A histidine, flanked by a pair of glycines and a glutamate, sits in a loop at one edge of this site on a quercetin dioxygenase-like cupin family protein. Nearby strands carry a mix of basic and hydrophobic side chains.

The target sequence is: MQKLSLDAKAREHLERAAASSTGRSAETLYGGHEHALRQTLIALRAGTTLSEHENPGEATVLVLRGRVRLRSGEESWEGMAGDLLLVPPARHSLEALEDAATLLTVVKAG

The starting nanobody sequence is: QVQLVETGGGLVQAGGSLRLSCAASGSTSSIYDMGWFRQAPGKEREFVATIRWRGGSTYYADSVKGRFTISRDNGKNMVYLQMHSLKPEDTAIYYCAAEVIDLNYIDPYHDYWGQGTQVTVSS

A model of the two together, with the target as the first chain:
């Protein structure tokens, strides 16, 4: 039995992202080959963009801190702390509009 | 970025033992876990065992608990599957798999697979 503080993890990784040459820091909190579910905390320094992935599994992005923009084609959605972004099956990108921390949830298809 | 090579498969009598090895090379620092799957003819590939790269926690499918042990050599990027009390039902191609976390992509989870090694358990 384990408990994790998303607040504590968000603070830790925001500090690491700010100090990082890539503006990124992350930690997989739940995963491994015995599970289909993946949950990864991702912190981004303002202005950092994550690249698109063409075949995402089923995924959501929960915004824990700051503000982000999820873009797919001509459409975009902004999210702030407390917002749950439903990731489309199409190509998309995620940009930090401020220093931001998110929890990515993915179900692996096989 | 990561290459996996299995060795140690072969033919063994029921009740016997085998040890499989998997060598990882390339960009191994971002591995989250490494483990084994198997696929028998006409069946879906199934999870066997995995070990976390950091911390060394191990997890097993119910069908192999108590008979198989997964371990790693911290200094050599090697993972081993020690198999005891083998049964004909364990006959399969055994695949080594590694999951790498790569933050260059929104979906950061990337699996790498070995070519597989045949294990045949005769009665």
């Amino acid at each position: 039995m384990q408990k994790l503080s998303l607040d504590a993890k968000a603070r830790e990784h925001l500090e690491r992202a700010a100090a990082s040459s890539t503006g990124r820091s992350a930690e997989t909190l739940y995963g491994g080959h015995e599970h289909a579910l993946r949950q990864t905390l991702i912190a981004l320094r303002a202005g950092t963009t994550l690249s698109e992935h063409e075949n995402p599994g089923e995924a959501t992005v929960l915004v824990l801190r700051g503000r982000v923009r999820l873009r797919s084609g001509e459409e975009s959605w902004e999210g702030m702390a407390g917002d749950l972004l439903l990731v489309p099956p199409a190509r998309h990108s995620l940009e930090a509009l401020e220093d931001a921390a998110t929890l990515l949830t993915v179900v692996k298809a096989g | 970025q990561v290459q996996l090579v299995e060795t140690g498969g072969g033919l063994v009598q029921a009740g016997g033992s085998l040890r499989l090895s998997c060598a990882a090379s390339g960009s191994t620092s971002s591995i989250y876990d490494m483990g084994w799957f198997r696929q028998a003819p006409g069946k879906e590939r199934e999870f066997v065992a995995t070990i976390r790269w950091r911390g060394g926690s191990t997890y097993y499918a119910d069908s192999v608990k108590g008979r198989f042990t997964i371990s790693r050599d911290n200094g050599k990027n090697m993972v081993y599957l020690q198999m005891h009390s083998l049964k004909p039902e364990d006959t399969a191609i055994y695949y080594c798999a590694a999951e790498v976390i790569d933050l260059n992509y929104i979906d950061p989870y990337h699996d790498y697979w070995g070519q597989g090694t045949q294990v045949t358990v005769s009665s």

All structures here, and every gain or loss in binding, are computed rather than measured. Numbering runs sequentially along each chain, and residues belong to the nanobody unless labelled as the target's.

At the start, F37, F47, D33 and D111 surround that histidine, target H33, while R52 forms a salt bridge with target E34. CDR3 lies against the strands through L103, I106, P108 and Y109. Each variant is built on the best design so far and compared with it.

The variant S30->G + N104->K leaves predicted binding about the same and is not kept. Position 30, in CDR1, has no lasting contact either way. In CDR3, K104 gives up the asparagine's hydrogen bond to target R24, while its backbone still bonds to target S51.

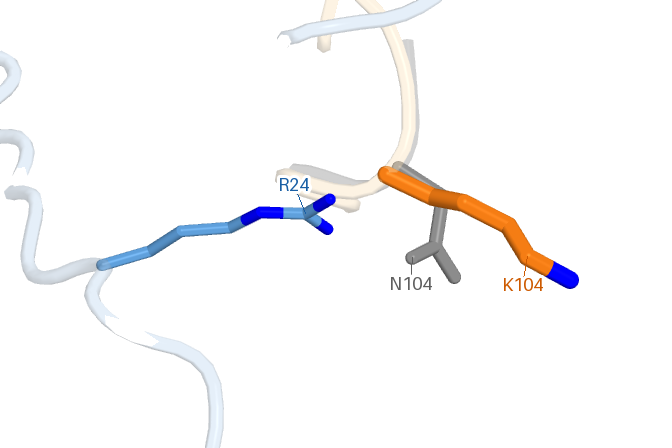
N104->K near target R24, with the old side chain gray, the new one orange and the target blue. The close-ups each come from a single predicted structure, whose polar contacts are dashed; the text goes by what most predictions agree on, which may be fewer bonds.

With D33->V + R52->Y + Y109->S, the modelled interface deteriorates sharply. V33 loses the hydrogen bonds to target H33, and Y52 replaces the salt bridge to target E34 with a hydrogen bond. Y109 spans target R38, T40, L104, V106 and K108, whereas serine reaches only target R38. Any of these losses could contribute.

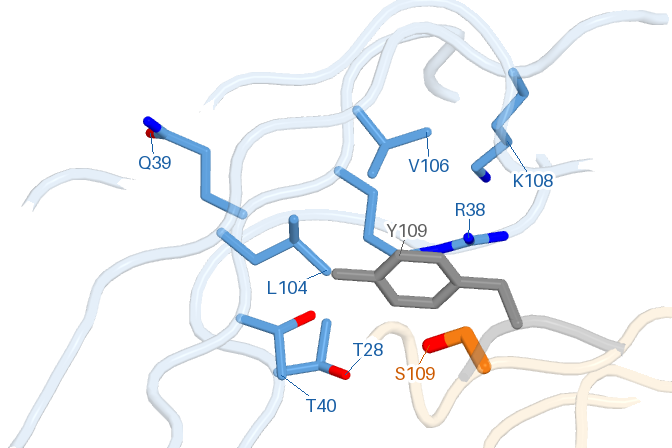
Y109->S among target residues including R38, T40, L104, V106 and K108.

Y105->N + I106->F + D107->N, all in CDR3, is predicted to improve binding and becomes the best design so far. F106 keeps the backbone bond to target S51 and extends its packing beyond target H92 and L94 to target L50, V61, V87 and L104. N105 still touches target H53, and N107 shifts to target P56. E99 and D111 gain salt bridges to target K108, while N104 loses its bond to target R24. Better filling of a hydrophobic pocket is a plausible cause, though no change is isolated.

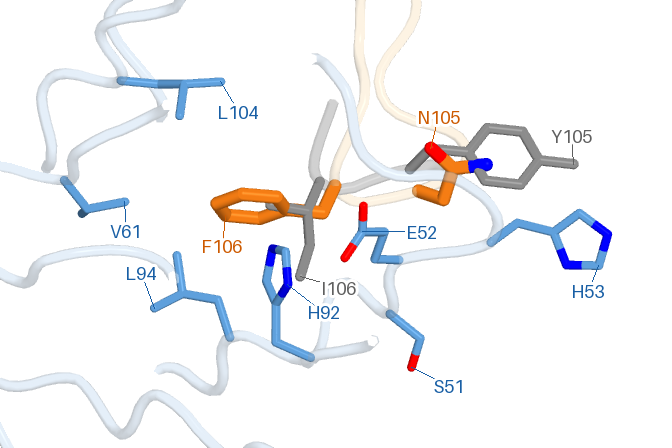
I106->F and Y105->N with target S51, H53, V61, H92, L94 and L104.

Y32->Q + I101->L + N104->E ranks far worse. In CDR1, the Y32 ring lies against target T28, G31 and G32, but glutamine only grazes target T28. Residue 101 moves from target T28 to target A26 and T40, and residue 104 stays marginal. Uncovering the glycine-rich stretch may be the cost.

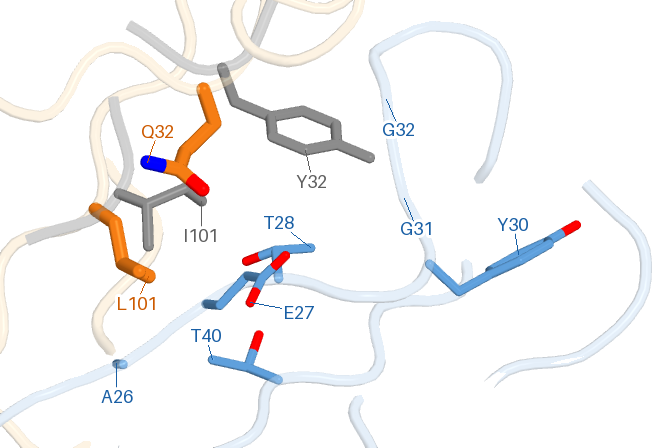
Y32->Q and I101->L beside target A26, T28, G31, G32 and T40.

D33->Y + Y109->R + D111->Y is predicted to impair binding severely. No reliable placement of the nanobody emerges, so only the old contacts offer clues. The replaced residues supply hydrogen bonds to target H33, packing across the strands and a salt bridge to target K108.

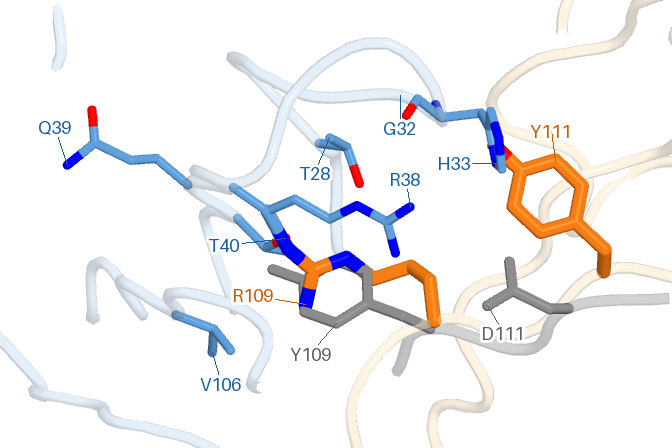
Y109->R and D111->Y with target H33, R38, T40 and V106.

The single change D33->E ranks much worse. Glutamate keeps the charge and the bond to the backbone of target H33, but neither bonds to nor packs against its ring. Y32 and F47 also lose some packing on this loop. One extra methylene appears to be too much for the local geometry.

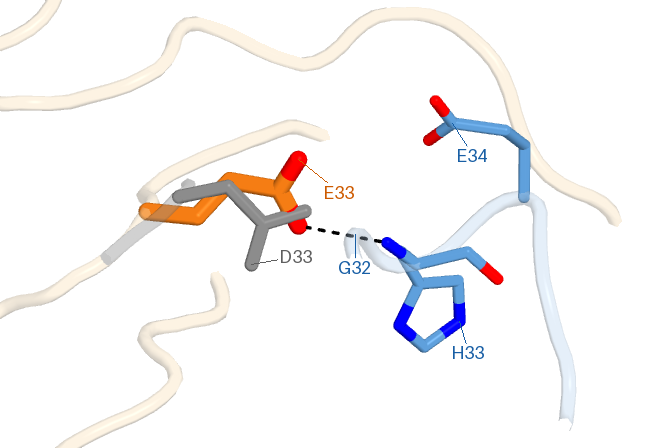
D33->E next to target G32, H33 and E34.

For R52->Q + A98->Q + F106->K, predicted binding falls steeply, and the complex cannot be modelled with confidence. A98 has little contact to lose. Glutamine, however, lacks the charge that pairs R52 with target E34, and K106 would bring a charge into the hydrophobic pocket. Both are likely penalties.

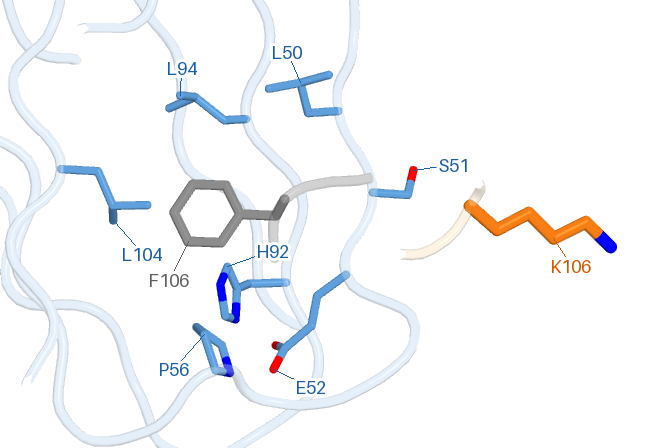
F106->K, overlaid on the earlier design's pose, near target L50, H92, L94 and L104.

A97->Y, at the base of CDR3, makes the modelled interface deteriorate greatly. Neither residue does more than brush the target, yet D33 loses its hold on target G32 and the ring of target H33. The added bulk probably acts indirectly, by disturbing the fit around the histidine.

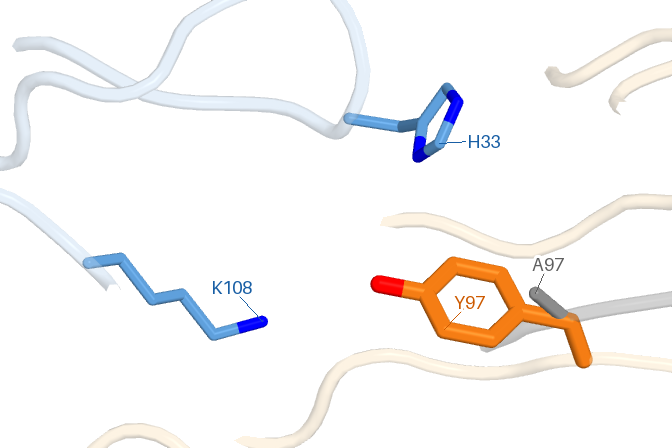
A97->Y near target H33 and K108.

E99->F, also in CDR3, is predicted to impair binding strongly. Salt bridges to target R38 and K108 give way to packing against target G32, H33 and R38, and D111 loses its own bridge to target K108. This basic patch seems to need a countercharge more than extra contact area.

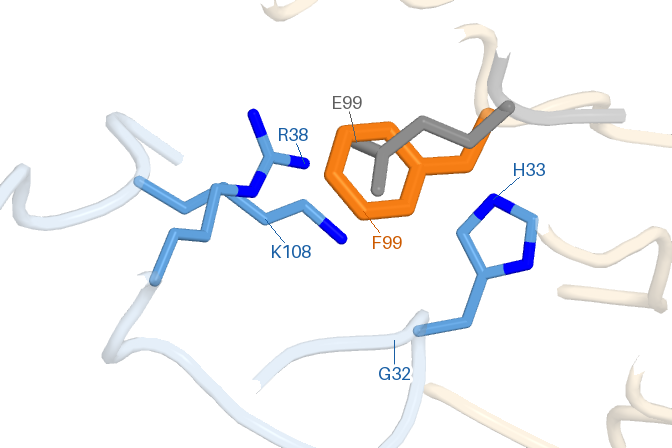
E99->F with target G32, H33, R38 and K108.

On its own, Y109->R ranks far worse. Tyrosine lies across target R38, T40, V106 and K108 and hydrogen-bonds to the threonine. Arginine touches only target P56, perhaps repelled by the basic side chains, and L103 and F106 lose some packing too.

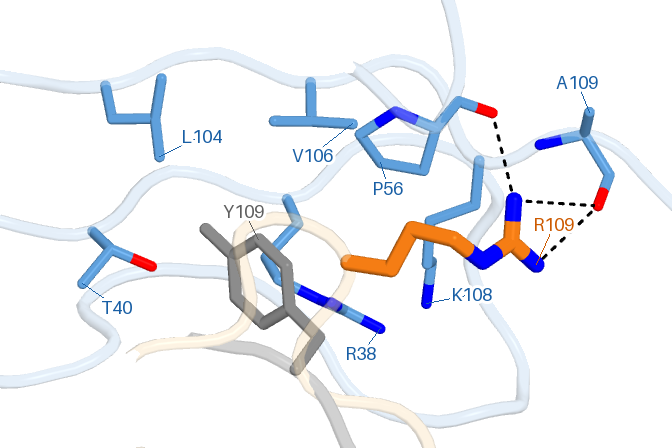
Y109->R with target R38, T40, P56, V106 and K108.

With Y32->H + D33->N in CDR1, the modelled interface improves, and both changes are carried forward. H32 stays against target T28 and adds a hydrogen bond to the backbone of target G31. N33 preserves the aspartate's bonds to target H33 without placing a negative charge beside target E34. T50, in CDR2, now also bonds to target H33. Relieved repulsion and new hydrogen bonds may both help.

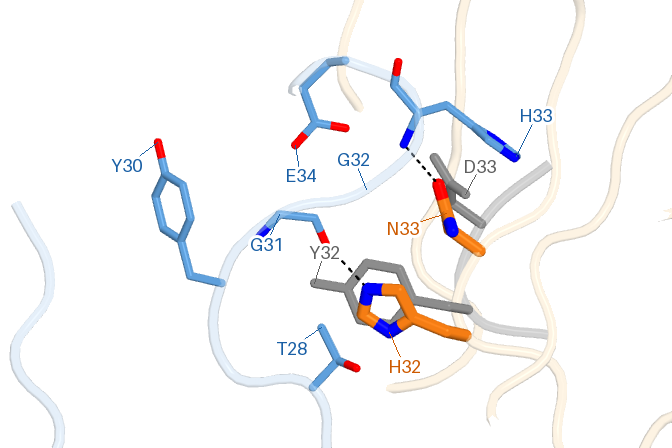
D33->N and Y32->H beside target T28, G31, G32, H33 and E34.

N33->G + R54->N + A97->S ranks far below this new best design so far and yields no dependable pose. A97 scarcely meets the target, and R54 sits near a like charge, target R16. Removal of the N33 side chain from target H33 is therefore the most obvious suspect, though it is not tested separately.

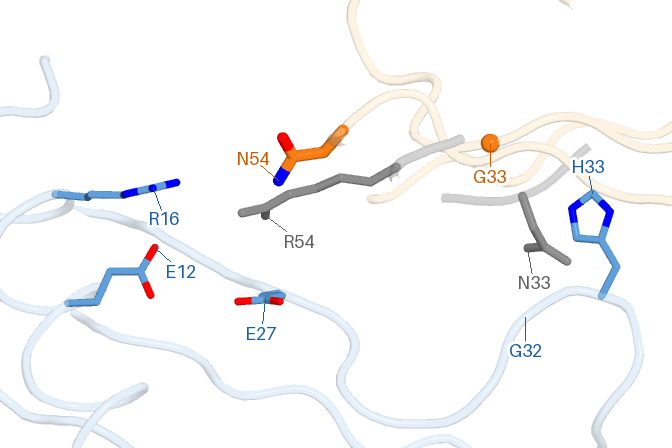
N33->G and R54->N with target E12, R16, E27, G32 and H33.

M34->Y + L103->Q + Y109->S is predicted to impair binding greatly, again leaving the pose uncertain. M34 hardly reaches the target, but L103 covers target R24, S25, A26 and I42. Glutamine there and serine at 109 would strip away much of the nonpolar surface that CDR3 offers the strands.

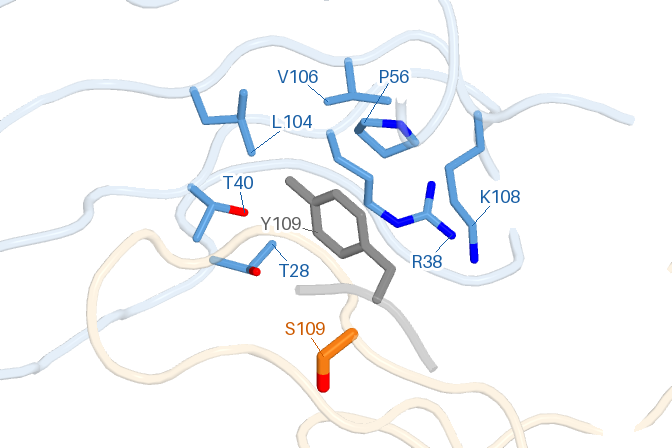
Y109->S, overlaid on the earlier design's pose, near target R38, T40, L104, V106 and K108.

Under R54->S + N105->Y + F106->I, the modelled interface deteriorates markedly. S54 removes the like charge near target R16, and Y105 rests on target H53. I106 touches target L50, H92 and L94 but misses target V61, V87 and L104, while Y109 loses packing on target T40. The result is consistent with a pocket that prefers the larger ring.

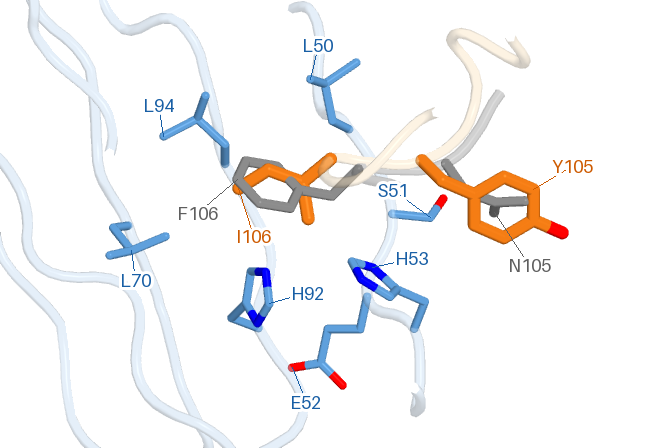
F106->I and N105->Y with target L50, S51, H53, L70, H92 and L94.

N104->K, now alone, is predicted to improve binding and is kept. The asparagine only skims target R24 and S51, whereas the lysine's backbone hydrogen-bonds to target S51. N105 gains packing on target S51, and F106 on target N55, suggesting a better-seated loop rather than a charge effect. The earlier neutral result may differ because the change then cost a bond to target R24, or because S30->G came with it.

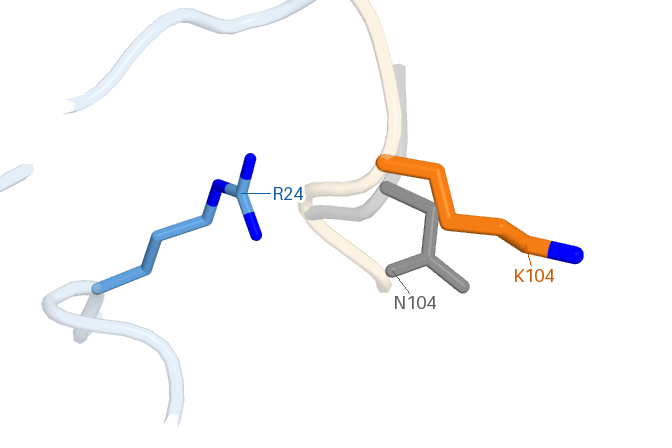
N104->K near target R24.

N105->Y ranks worse and is discarded. Both side chains lie against target S51 and H53, but with tyrosine, K104 loses part of its bonding to target S51 and F106 leaves target N55. The bulkier residue may unsettle its neighbors.

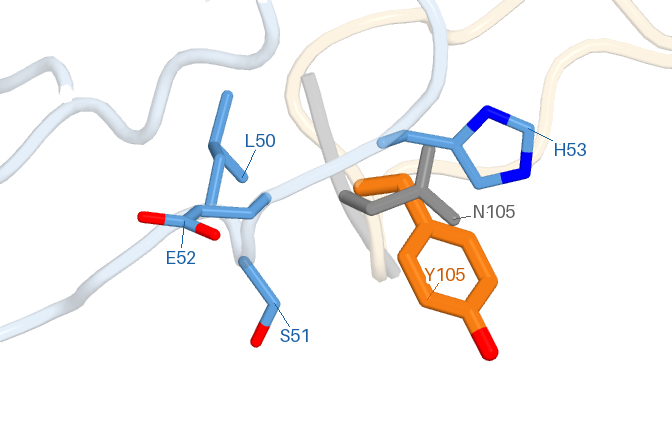
N105->Y beside target L50, S51, E52 and H53.

The best design overall carries Y32->H + D33->N + N104->K + Y105->N + I106->F + D107->N. It ranks far better than the start, and its interface is predicted with confidence.

Its sequence is: QVQLVETGGGLVQAGGSLRLSCAASGSTSSIHNMGWFRQAPGKEREFVATIRWRGGSTYYADSVKGRFTISRDNGKNMVYLQMHSLKPEDTAIYYCAAEVIDLKNFNPYHDYWGQGTQVTVSS

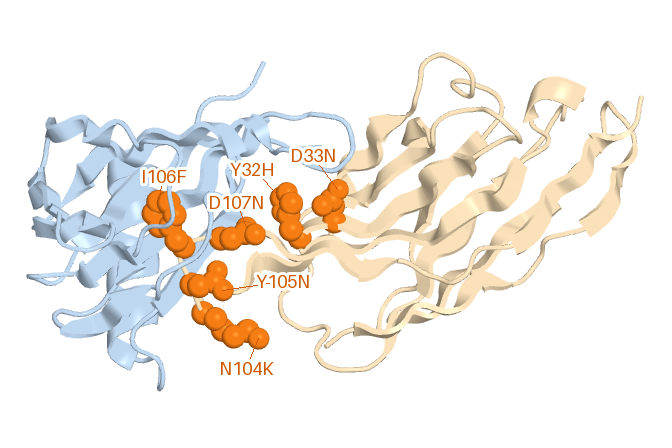
The final complex, with the target pale blue, the nanobody pale orange and the side chains that differ from the start as orange spheres.

The predictions favor a binder that holds both the histidine loop and the neighboring strands. Around target H33, they favor a short hydrogen-bonding side chain at 33, with neutral N33 alongside H32 the best pairing tried. F37, F47 and T50 complete that enclosure, and R52 pairs with target E34. On the strands, they favor acids at 99 and 111 facing the patch of target R38 and K108, tyrosine at 109 over target T40, leucine at 103, and phenylalanine at 106 in the pocket lined by target V61, V87 and L94. K104 and a compact N105 appear to help CDR3 align with target S51. The things to avoid are extra length at 33, bulk at 97 or 105, loss of the acid at 99, arginine at 109 and, on evidence from combined changes only, a smaller or charged residue at 106.